Substitutions in a nanobody designed against a bacterial MORN repeat variant

The target was a bacterial MORN repeat variant: MLEKKEYANGQKVYELEDNVLTYFYEDATVKAKGPFVEDKMEGEWVFYRKTGDLWQVGHFKDNQKHGRWLRYSRDGEVEYDEHFENGKLLKKK

The starting nanobody, numbered sequentially along its chain, was: QLQLVESGGGLVQAGGSMRLSCAASRNIFDDDVGWHRQAPGKQRELVAKIFYSATYYADSVKGRFTISRDNTKNTVYLQMNSLKVEDTAVYYCAAYDEDTSETYWGQGTQVTVSS

Structure prediction before any mutation:
């Protein structure tokens, strides 16, 4: 899924350096960032809203959601806190 | 409110192919988007999901179904190949809206596979 590298205005859609993939919004603010190894999303990924505030932090393993996934309200409070294993949501106790 | 509209369903012979579309009322690139299906008398089940480059497929459809998207059209697709009679179901598009923290569903599109 790394075919297109620039928006119509010339801004990079993404940048891959040293196995870290960074996605950008059209205004060059960071949209999402995390490890990208052997063409797969891996490890901890951080996601930002268009306004620049933190939206989500989660983990991937082999391109699938894995481990803890947190989403933050626009006020910075946790509003989603779940765990995944191989793309499957685990129920909490 | 996010609105989702499925299309592309219909009648197809076993072994055939069909492509479903899910058109969204806004850009859904950041959303966790998936296809579910419900056969008569059965529970609705997840078929495929996409989130950025990450995809998931149910074991029953791996190698036969492909989820994809076109962000310029706010559309997610399900390409279904090598269709079987047991794939007969109503197919629903679903997306998790990050702003509302809710999952939105389309009305569904019928897929009927005849032998």
């Amino acid at each position: 899924m790394l075919e297109k590298k620039e928006y119509a205005n010339g801004q990079k859609v993404y940048e891959l350096e040293d196995n870290v993939l960074t996605y950008f919004y059209e205004d060059a603010t960071v949209k999402a960032k995390g490890p990208f190894v052997e063409d797969k999303m891996e490890g901890e990924w951080v996601f930002y809203r268009k306004t620049g505030d933190l939206w989500q932090v989660g983990h991937f393993k082999d391109n699938q959601k894995h481990g803890r996934w947190l989403r933050y309200s626009r006020d910075g409070e946790v509003e989603y806190d779940e765990h995944f294993e191989n793309g499957k949501l685990l129920k909490k106790k | 409110q996010l609105q989702l509209v499925e299309s592309g369903g219909g009648l197809v012979q076993a072994g055939g192919s069909m492509r479903l579309s899910c058109a969204a009322s806004r850009n859904i690139f950041d959303d966790d988007v998936g296809w579910h299906r419900q056969a008569p008398g059965k529970q609705r089940e997840l078929v495929a999901k996409i989130f950025y480059s990450a995809t998931y497929y149910a074991d029953s459809v791996k190698g036969r179904f492909t989820i994809s998207r076109d962000n310029t059209k706010n559309t997610v697709y399900l390409q279904m190949n090598s269709l079987k009679v047991e794939d007969t179901a109503v197919y629903y598009c679903a997306a998790y809206d990050e702003d509302t923290s809710e999952t939105y569903w389309g009305q569904g599109t019928q897929v009927t596979v005849s032998s």

None of these binders was made or assayed, and all structures and binding effects are predictions.

The first step was F29Y/F51K. In the starting binder, Phe29 of CDR1 lay against target Lys31, and Phe51 of CDR2 sat among target Phe47, Phe60, Lys65 and Trp69. The pair was predicted to be damaging, and the starting design remained the incumbent. No reliable binding mode emerged. A lysine would probably be ill suited to an aromatic patch beside another positive charge, although neither substitution was tried alone.

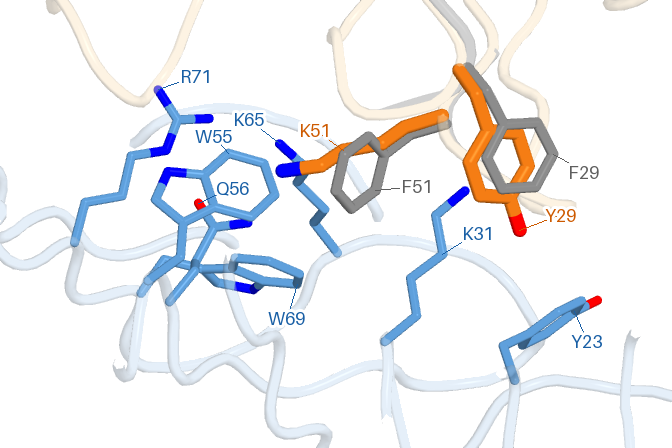
F29Y/F51K laid onto the incumbent's pose, with old side chains gray, new ones orange, and target residues including Lys31, Lys65 and Trp69 blue. Throughout, dashed lines are the polar contacts of just the one model drawn; some don't hold up in repeat predictions, and the text doesn't count them.

Step 2, D30E/F51L/Y96F, changed the same phenylalanine along with binder Asp30, which formed a salt bridge with target Lys31 and touched target Trp55, and Tyr96 of CDR3, which had no consistent partner. The variant came out behind in the prediction, with an uncertain placement. Leucine is hydrophobic but lacks a flat ring, which may have mattered here, as may the longer reach of glutamate.

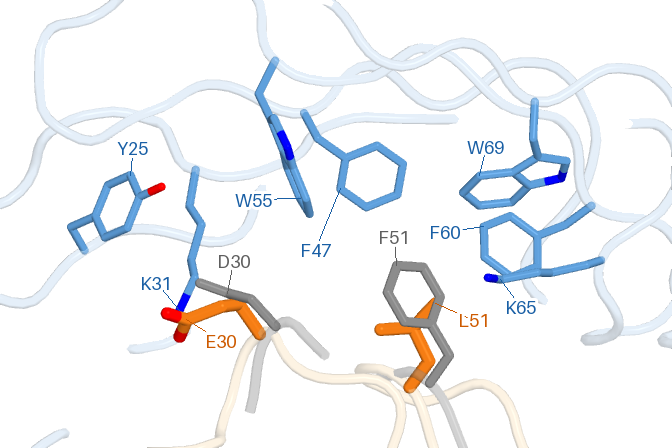
D30E and F51L near target Lys31, Phe47, Trp55 and Trp69.

Step 3 combined F51Y/A54Y/Y96Q, extending the changes to binder Ala54, which rested on target Phe60 and Asn63. This too was predicted to be damaging, and the complex was poorly defined. The added hydroxyl at position 51 or the much larger side chain at 54 could have crowded CDR2.

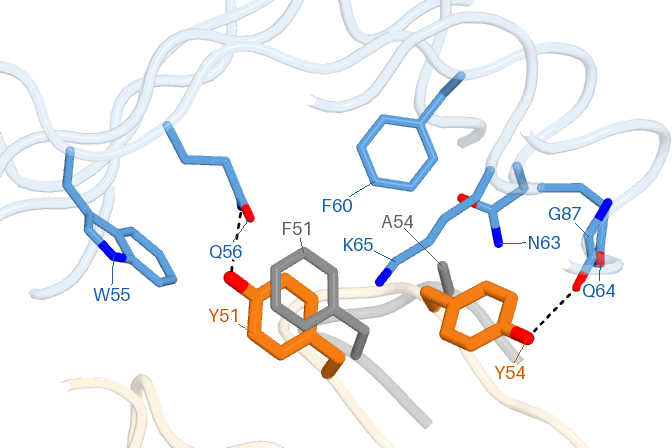
F51Y and A54Y beside target Trp55, Phe60, Asn63 and Lys65.

In step 4, A54Q alone replaced the methyl group facing target Phe60 and Asn63. It fell behind the incumbent in the prediction and could not be placed with confidence. The likely explanation was a shortage of room for a long side chain.

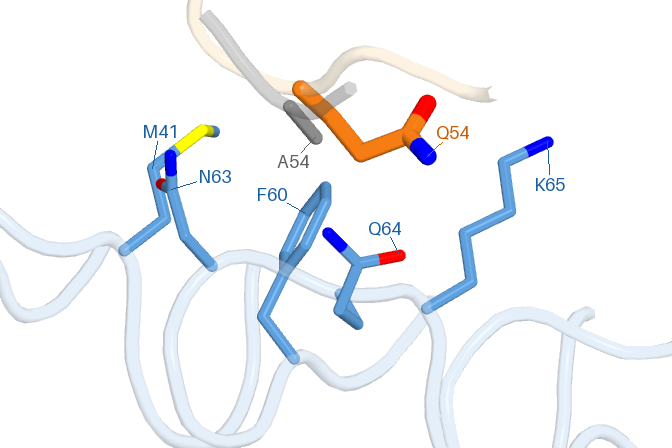
A54Q with target Met41, Phe60 and Asn63.

Step 5 put a hydrophobic residue at the same contact with A54L. The predicted effect was again damaging, with no dependable pose. Since polar glutamine and nonpolar leucine each did harm alone, size appeared to matter more than polarity at this position.

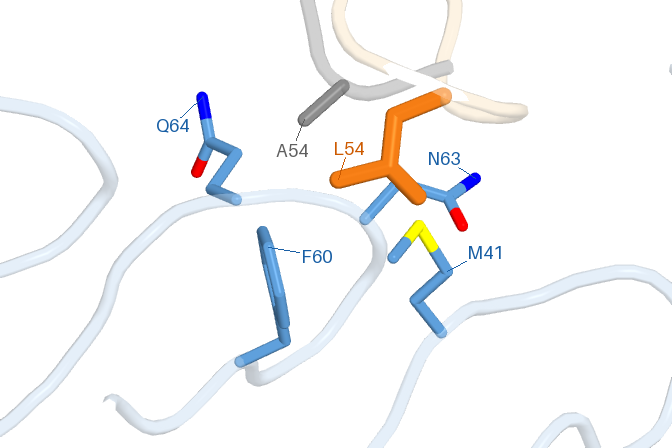
A54L among target Met41, Phe60, Asn63 and Gln64.

Step 6 was F29L/Y52V/Y96D. Besides revisiting binder positions 29 and 96, it replaced Tyr52 of CDR2, whose ring nestled against target Tyr23, Ala32, Met41 and Phe47. The combination came out behind, and the prediction gave no clear arrangement of the chains. Valine probably covered too little of this largely nonpolar surface, though the other substitutions may have contributed.

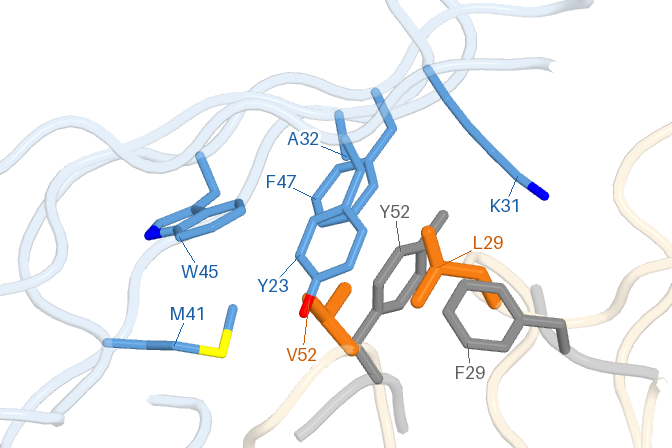
F29L and Y52V near target Tyr23, Lys31, Met41 and Phe47.

Step 7 removed that ring with the single substitution Y52S. It was predicted to be damaging and left the binder without a settled position. This was direct evidence for the value of binder Tyr52, presumably because its broad face buried surface that serine could not reach.

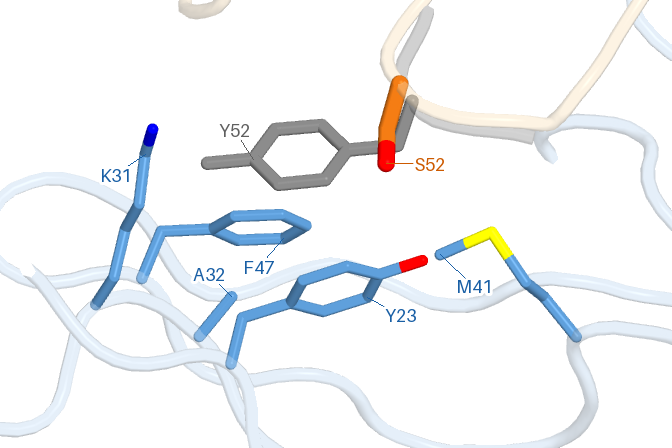
Y52S laid onto the incumbent's pose, with target Tyr23, Ala32, Met41 and Phe47.

Step 8, T55Q/D99S, involved binder Thr55, which grazed target Asn63 and Gln64, and binder Asp99, which grazed target Arg49. The pair was predicted to be tolerated, with no clear gain, and was not carried forward. Binder Gln55 made a backbone hydrogen bond to target Asn63, while Ser99 had no lasting contact. Binder Ser53, Ala54 and Tyr56 gained contacts with target Phe36, Met41 and Gln64, respectively, but these additions did not translate into an advantage.

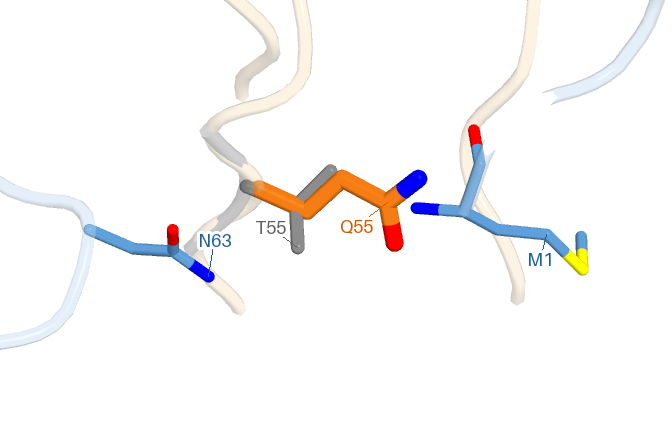
T55Q with target Met1 and Asn63, the incumbent laid onto the new pose.

Step 9 introduced Y52F/A54R/S101T, altering the ring beside target Met41 and Phe47, the alanine on target Phe60, and a CDR3 serine with no regular contact. It came out behind in the prediction and yielded no trustworthy complex. Bulky arginine fitted the pattern at position 54, so the result could not show whether the hydroxyl of binder Tyr52 was dispensable.

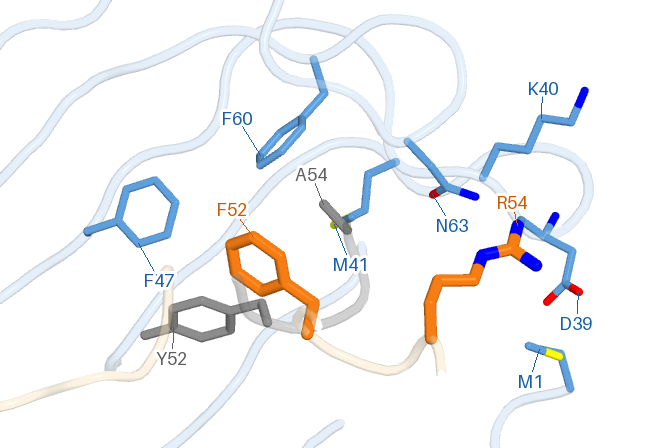
Y52F and A54R near target Met41, Phe47, Phe60 and Asn63.

In step 10, F29G deleted the CDR1 side chain that lay against target Lys31. It was predicted to be strongly advantageous, and the variant became the incumbent. Gly29 made no persistent contact itself, but the binder shifted, so that its Ser53 formed a backbone hydrogen bond to target Asn63 and its Tyr56 met target Gly87 and Lys88. Losing the ring, or gaining the backbone freedom of glycine, may have allowed CDR2 to seat better. Tyrosine and leucine, tried here earlier only in combinations, had both kept the position bulky.

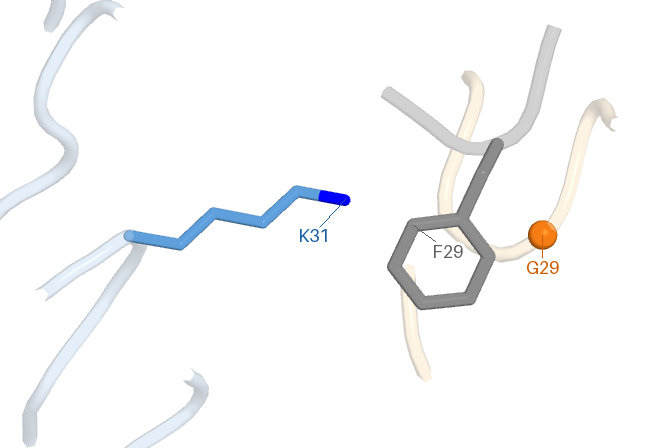
F29G beside target Lys31.

Step 11 applied A54G/Y56R/Y96W to the new incumbent, in which binder Ala54 touched target Phe60, binder Tyr56 lay on target Gly87 and Lys88, and binder Tyr96 now touched and hydrogen-bonded to target Arg71. The variant came out far behind in the prediction, with no reliable pose. Arginine may have been repelled by target Lys88, but the lost alanine methyl group and tyrosine hydroxyl were also possible causes.

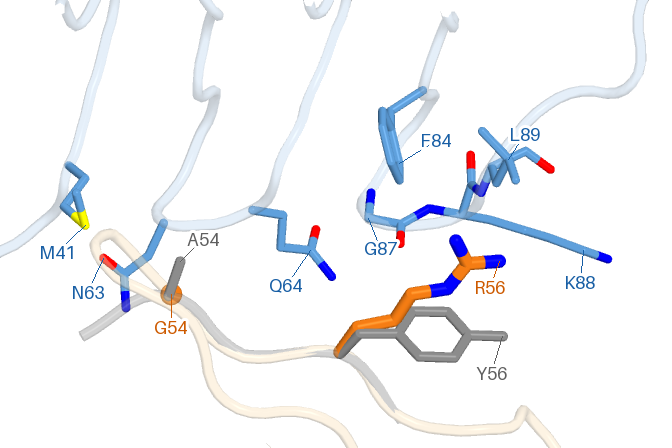
A54G and Y56R laid onto the incumbent's pose, near target Asn63, Gly87 and Lys88.

Step 12, A54S, added a hydroxyl to the side chain on target Phe60. The substitution was predicted to be tolerated, about level with the incumbent, and was not adopted. Binder Ser54 kept that contact and hydrogen-bonded to the backbone of target Asn63, while binder Thr55 gained a backbone hydrogen bond to target Gln64. Serine was apparently small enough to fit, with the new bonds perhaps only repaying the cost of removing polar groups from water.

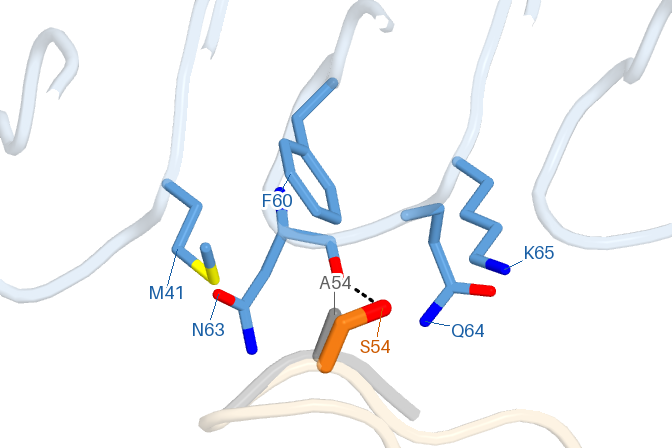
A54S with target Phe60, Asn63 and Gln64.

Step 13 changed CDR3 with E98R/S101D. Binder Glu98 had leaned on target Trp55, and binder Ser101 had only brushed target Glu79. The pair came out far ahead in the prediction and was carried forward. Binder Arg98 lay against target Lys31, Arg49 and Trp55, hydrogen-bonded to the backbones of target Lys31 and Tyr48, and made a backbone hydrogen bond to target Arg49. Binder Asp101 had only a marginal contact with target Arg74.

The pose moved as well. Binder Asp31 gained a salt bridge with target Lys31, and binder Ser53 reached target Met41 and exchanged its earlier bond with target Asn63 for one to that residue's backbone. Target Lys65 lost its salt bridge with binder Asp32 and its contact with binder Phe51. Arginine, long and rich in hydrogen-bond donors, seemed the likelier source of the gain despite the like charge of target Lys31 nearby, but it was never tried alone.

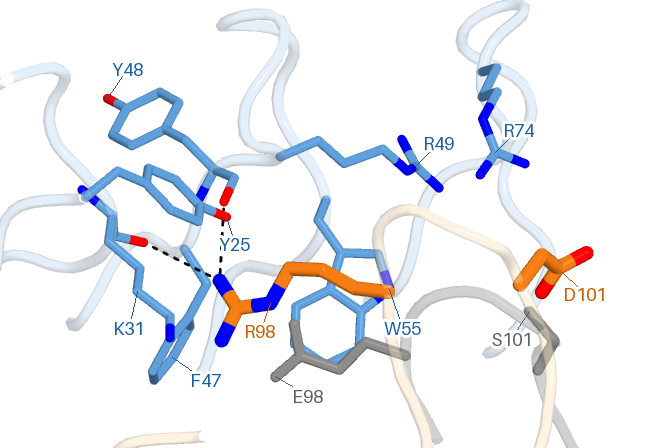
E98R/S101D with target Lys31, Tyr48, Arg49, Trp55 and Arg74.

Step 14 was D30S/F51Y/Y52S. Binder Asp30 now touched target Met1, binder Phe51 lay against target Phe47, Trp55 and Trp69, and binder Tyr52 retained its original partners. The set was predicted to be severely damaging, and no convincing complex formed. Y52S had already been harmful alone, so the remodelled CDR3 probably did not relieve the need for that ring.

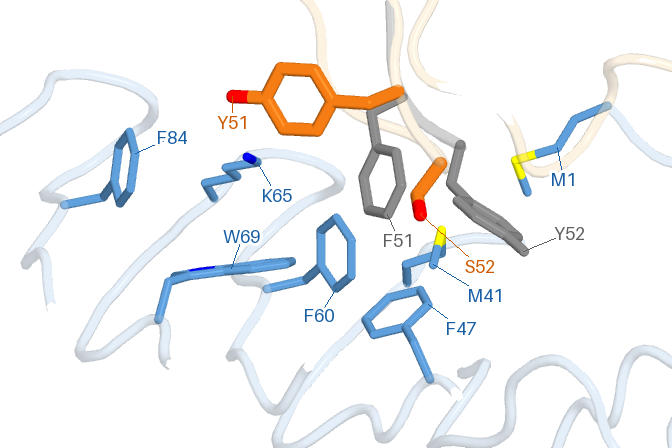
F51Y and Y52S laid onto the incumbent's pose, among target Met41, Phe47, Phe60 and Trp69.

Step 15, Y52L/A54H/D101F, replaced the same tyrosine, the alanine now touching target Phe60 and Lys65, and the aspartate at the edge of target Arg74. It came out far behind in the prediction, its placement unresolved. Both the loss of a ring at 52 and the added bulk at 54 resembled earlier setbacks, though their shares could not be separated.

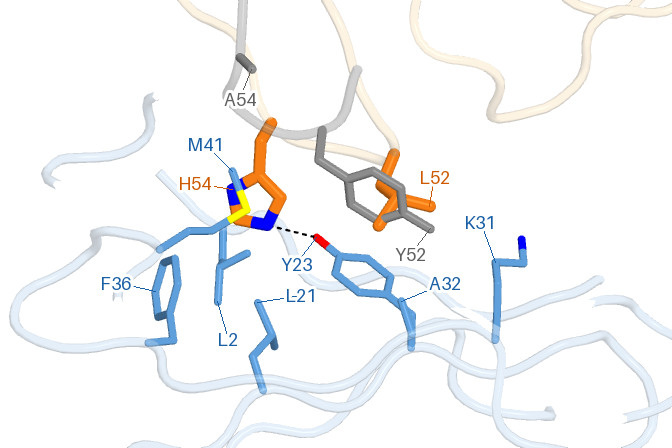
Y52L and A54H with target Tyr23, Ala32, Phe36 and Met41.

Step 16 was A54S/Y56D/D101S. Binder Ala54 rested on target Phe60 and Lys65, binder Tyr56 no longer had a stable partner, and binder Asp101, here returned to serine, skimmed target Arg74. The combination was predicted to be advantageous and became the incumbent. Binder Ser54 touched target Phe60 and Gln64, shared a backbone-to-backbone hydrogen bond with target Asn63, and bonded to target Gln64 and the backbone of Lys65. Binder Asp56 settled against target Gly87 and Lys88, forming a salt bridge with the lysine, while binder Ser101 made no regular contact.

Elsewhere, binder Asn27 hydrogen-bonded to target Lys4, binder Phe51 regained target Lys65, and binder Tyr57 made a backbone hydrogen bond to target Lys88. Because A54S alone had been neutral, the new charge pair was a plausible contributor, although serine may have been more useful in the shifted pose.

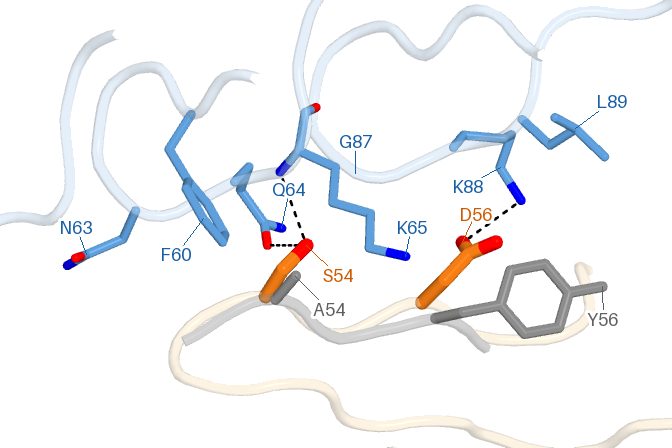
A54S and Y56D near target Phe60, Asn63, Gln64, Gly87 and Lys88.

Step 17 introduced G29T/Y52S/S53R. Binder Gly29 scarcely reached target Lys31, binder Tyr52 still covered target Tyr23, Ala32, Met41 and Phe47, and binder Ser53 touched target Met1, Met41 and Asn63, hydrogen-bonding to the asparagine. The predicted effect was severely damaging, with no credible pose. Removal of the tyrosine may have sufficed, and larger residues at 29 and 53 could have compounded it.

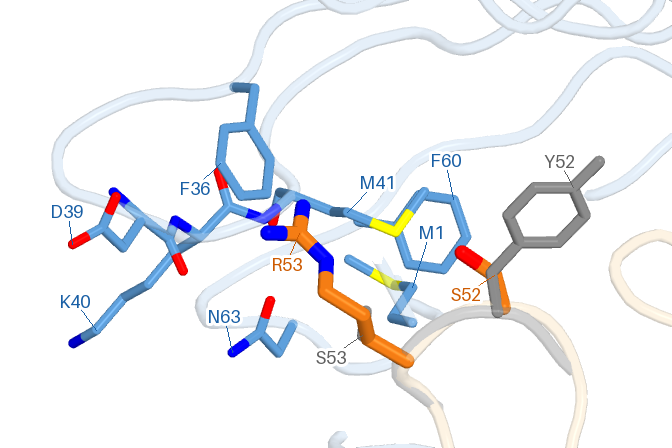
Y52S and S53R laid onto the incumbent's pose, with target Met1, Met41, Phe60 and Asn63.

The best design overall was that of step 16, which carried F29G/A54S/Y56D/E98R and came out far ahead of the starting nanobody, with a confidently predicted interface. Its sequence was: QLQLVESGGGLVQAGGSMRLSCAASRNIGDDDVGWHRQAPGKQRELVAKIFYSSTDYADSVKGRFTISRDNTKNTVYLQMNSLKVEDTAVYYCAAYDRDTSETYWGQGTQVTVSS

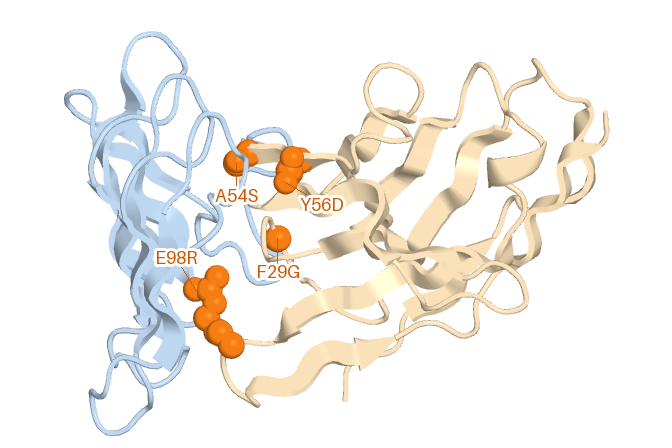
The whole final complex, with the target pale blue, the binder pale orange and the side chains that differ from the start as orange spheres.

Taken together, the predictions favored a binder anchored by aromatic residues in CDR2, with Phe51 against target Phe47, Trp55, Phe60, Lys65 and Trp69, and Tyr52 against target Tyr23, Ala32, Met41 and Phe47. Next to these they favored small residues, with serines at binder positions 53 and 54 bonding to the target loop from Asn63 to Lys65, and an acid at 56 facing target Lys88. Glycine was preferred to phenylalanine at binder position 29, the only gain traced to a single substitution. The favored design also paired binder Asp31 with target Lys31, extended binder Arg98 along target Trp55 to the neighboring strand backbones, and joined binder Asp99 to target Arg74 in a salt bridge.

The clearest things to avoid were removing the ring at binder position 52 and placing a large side chain at 54. Replacing binder Phe51 and putting arginine at 53 or 56 were also disfavored in the predictions, although that evidence came only from combined substitutions.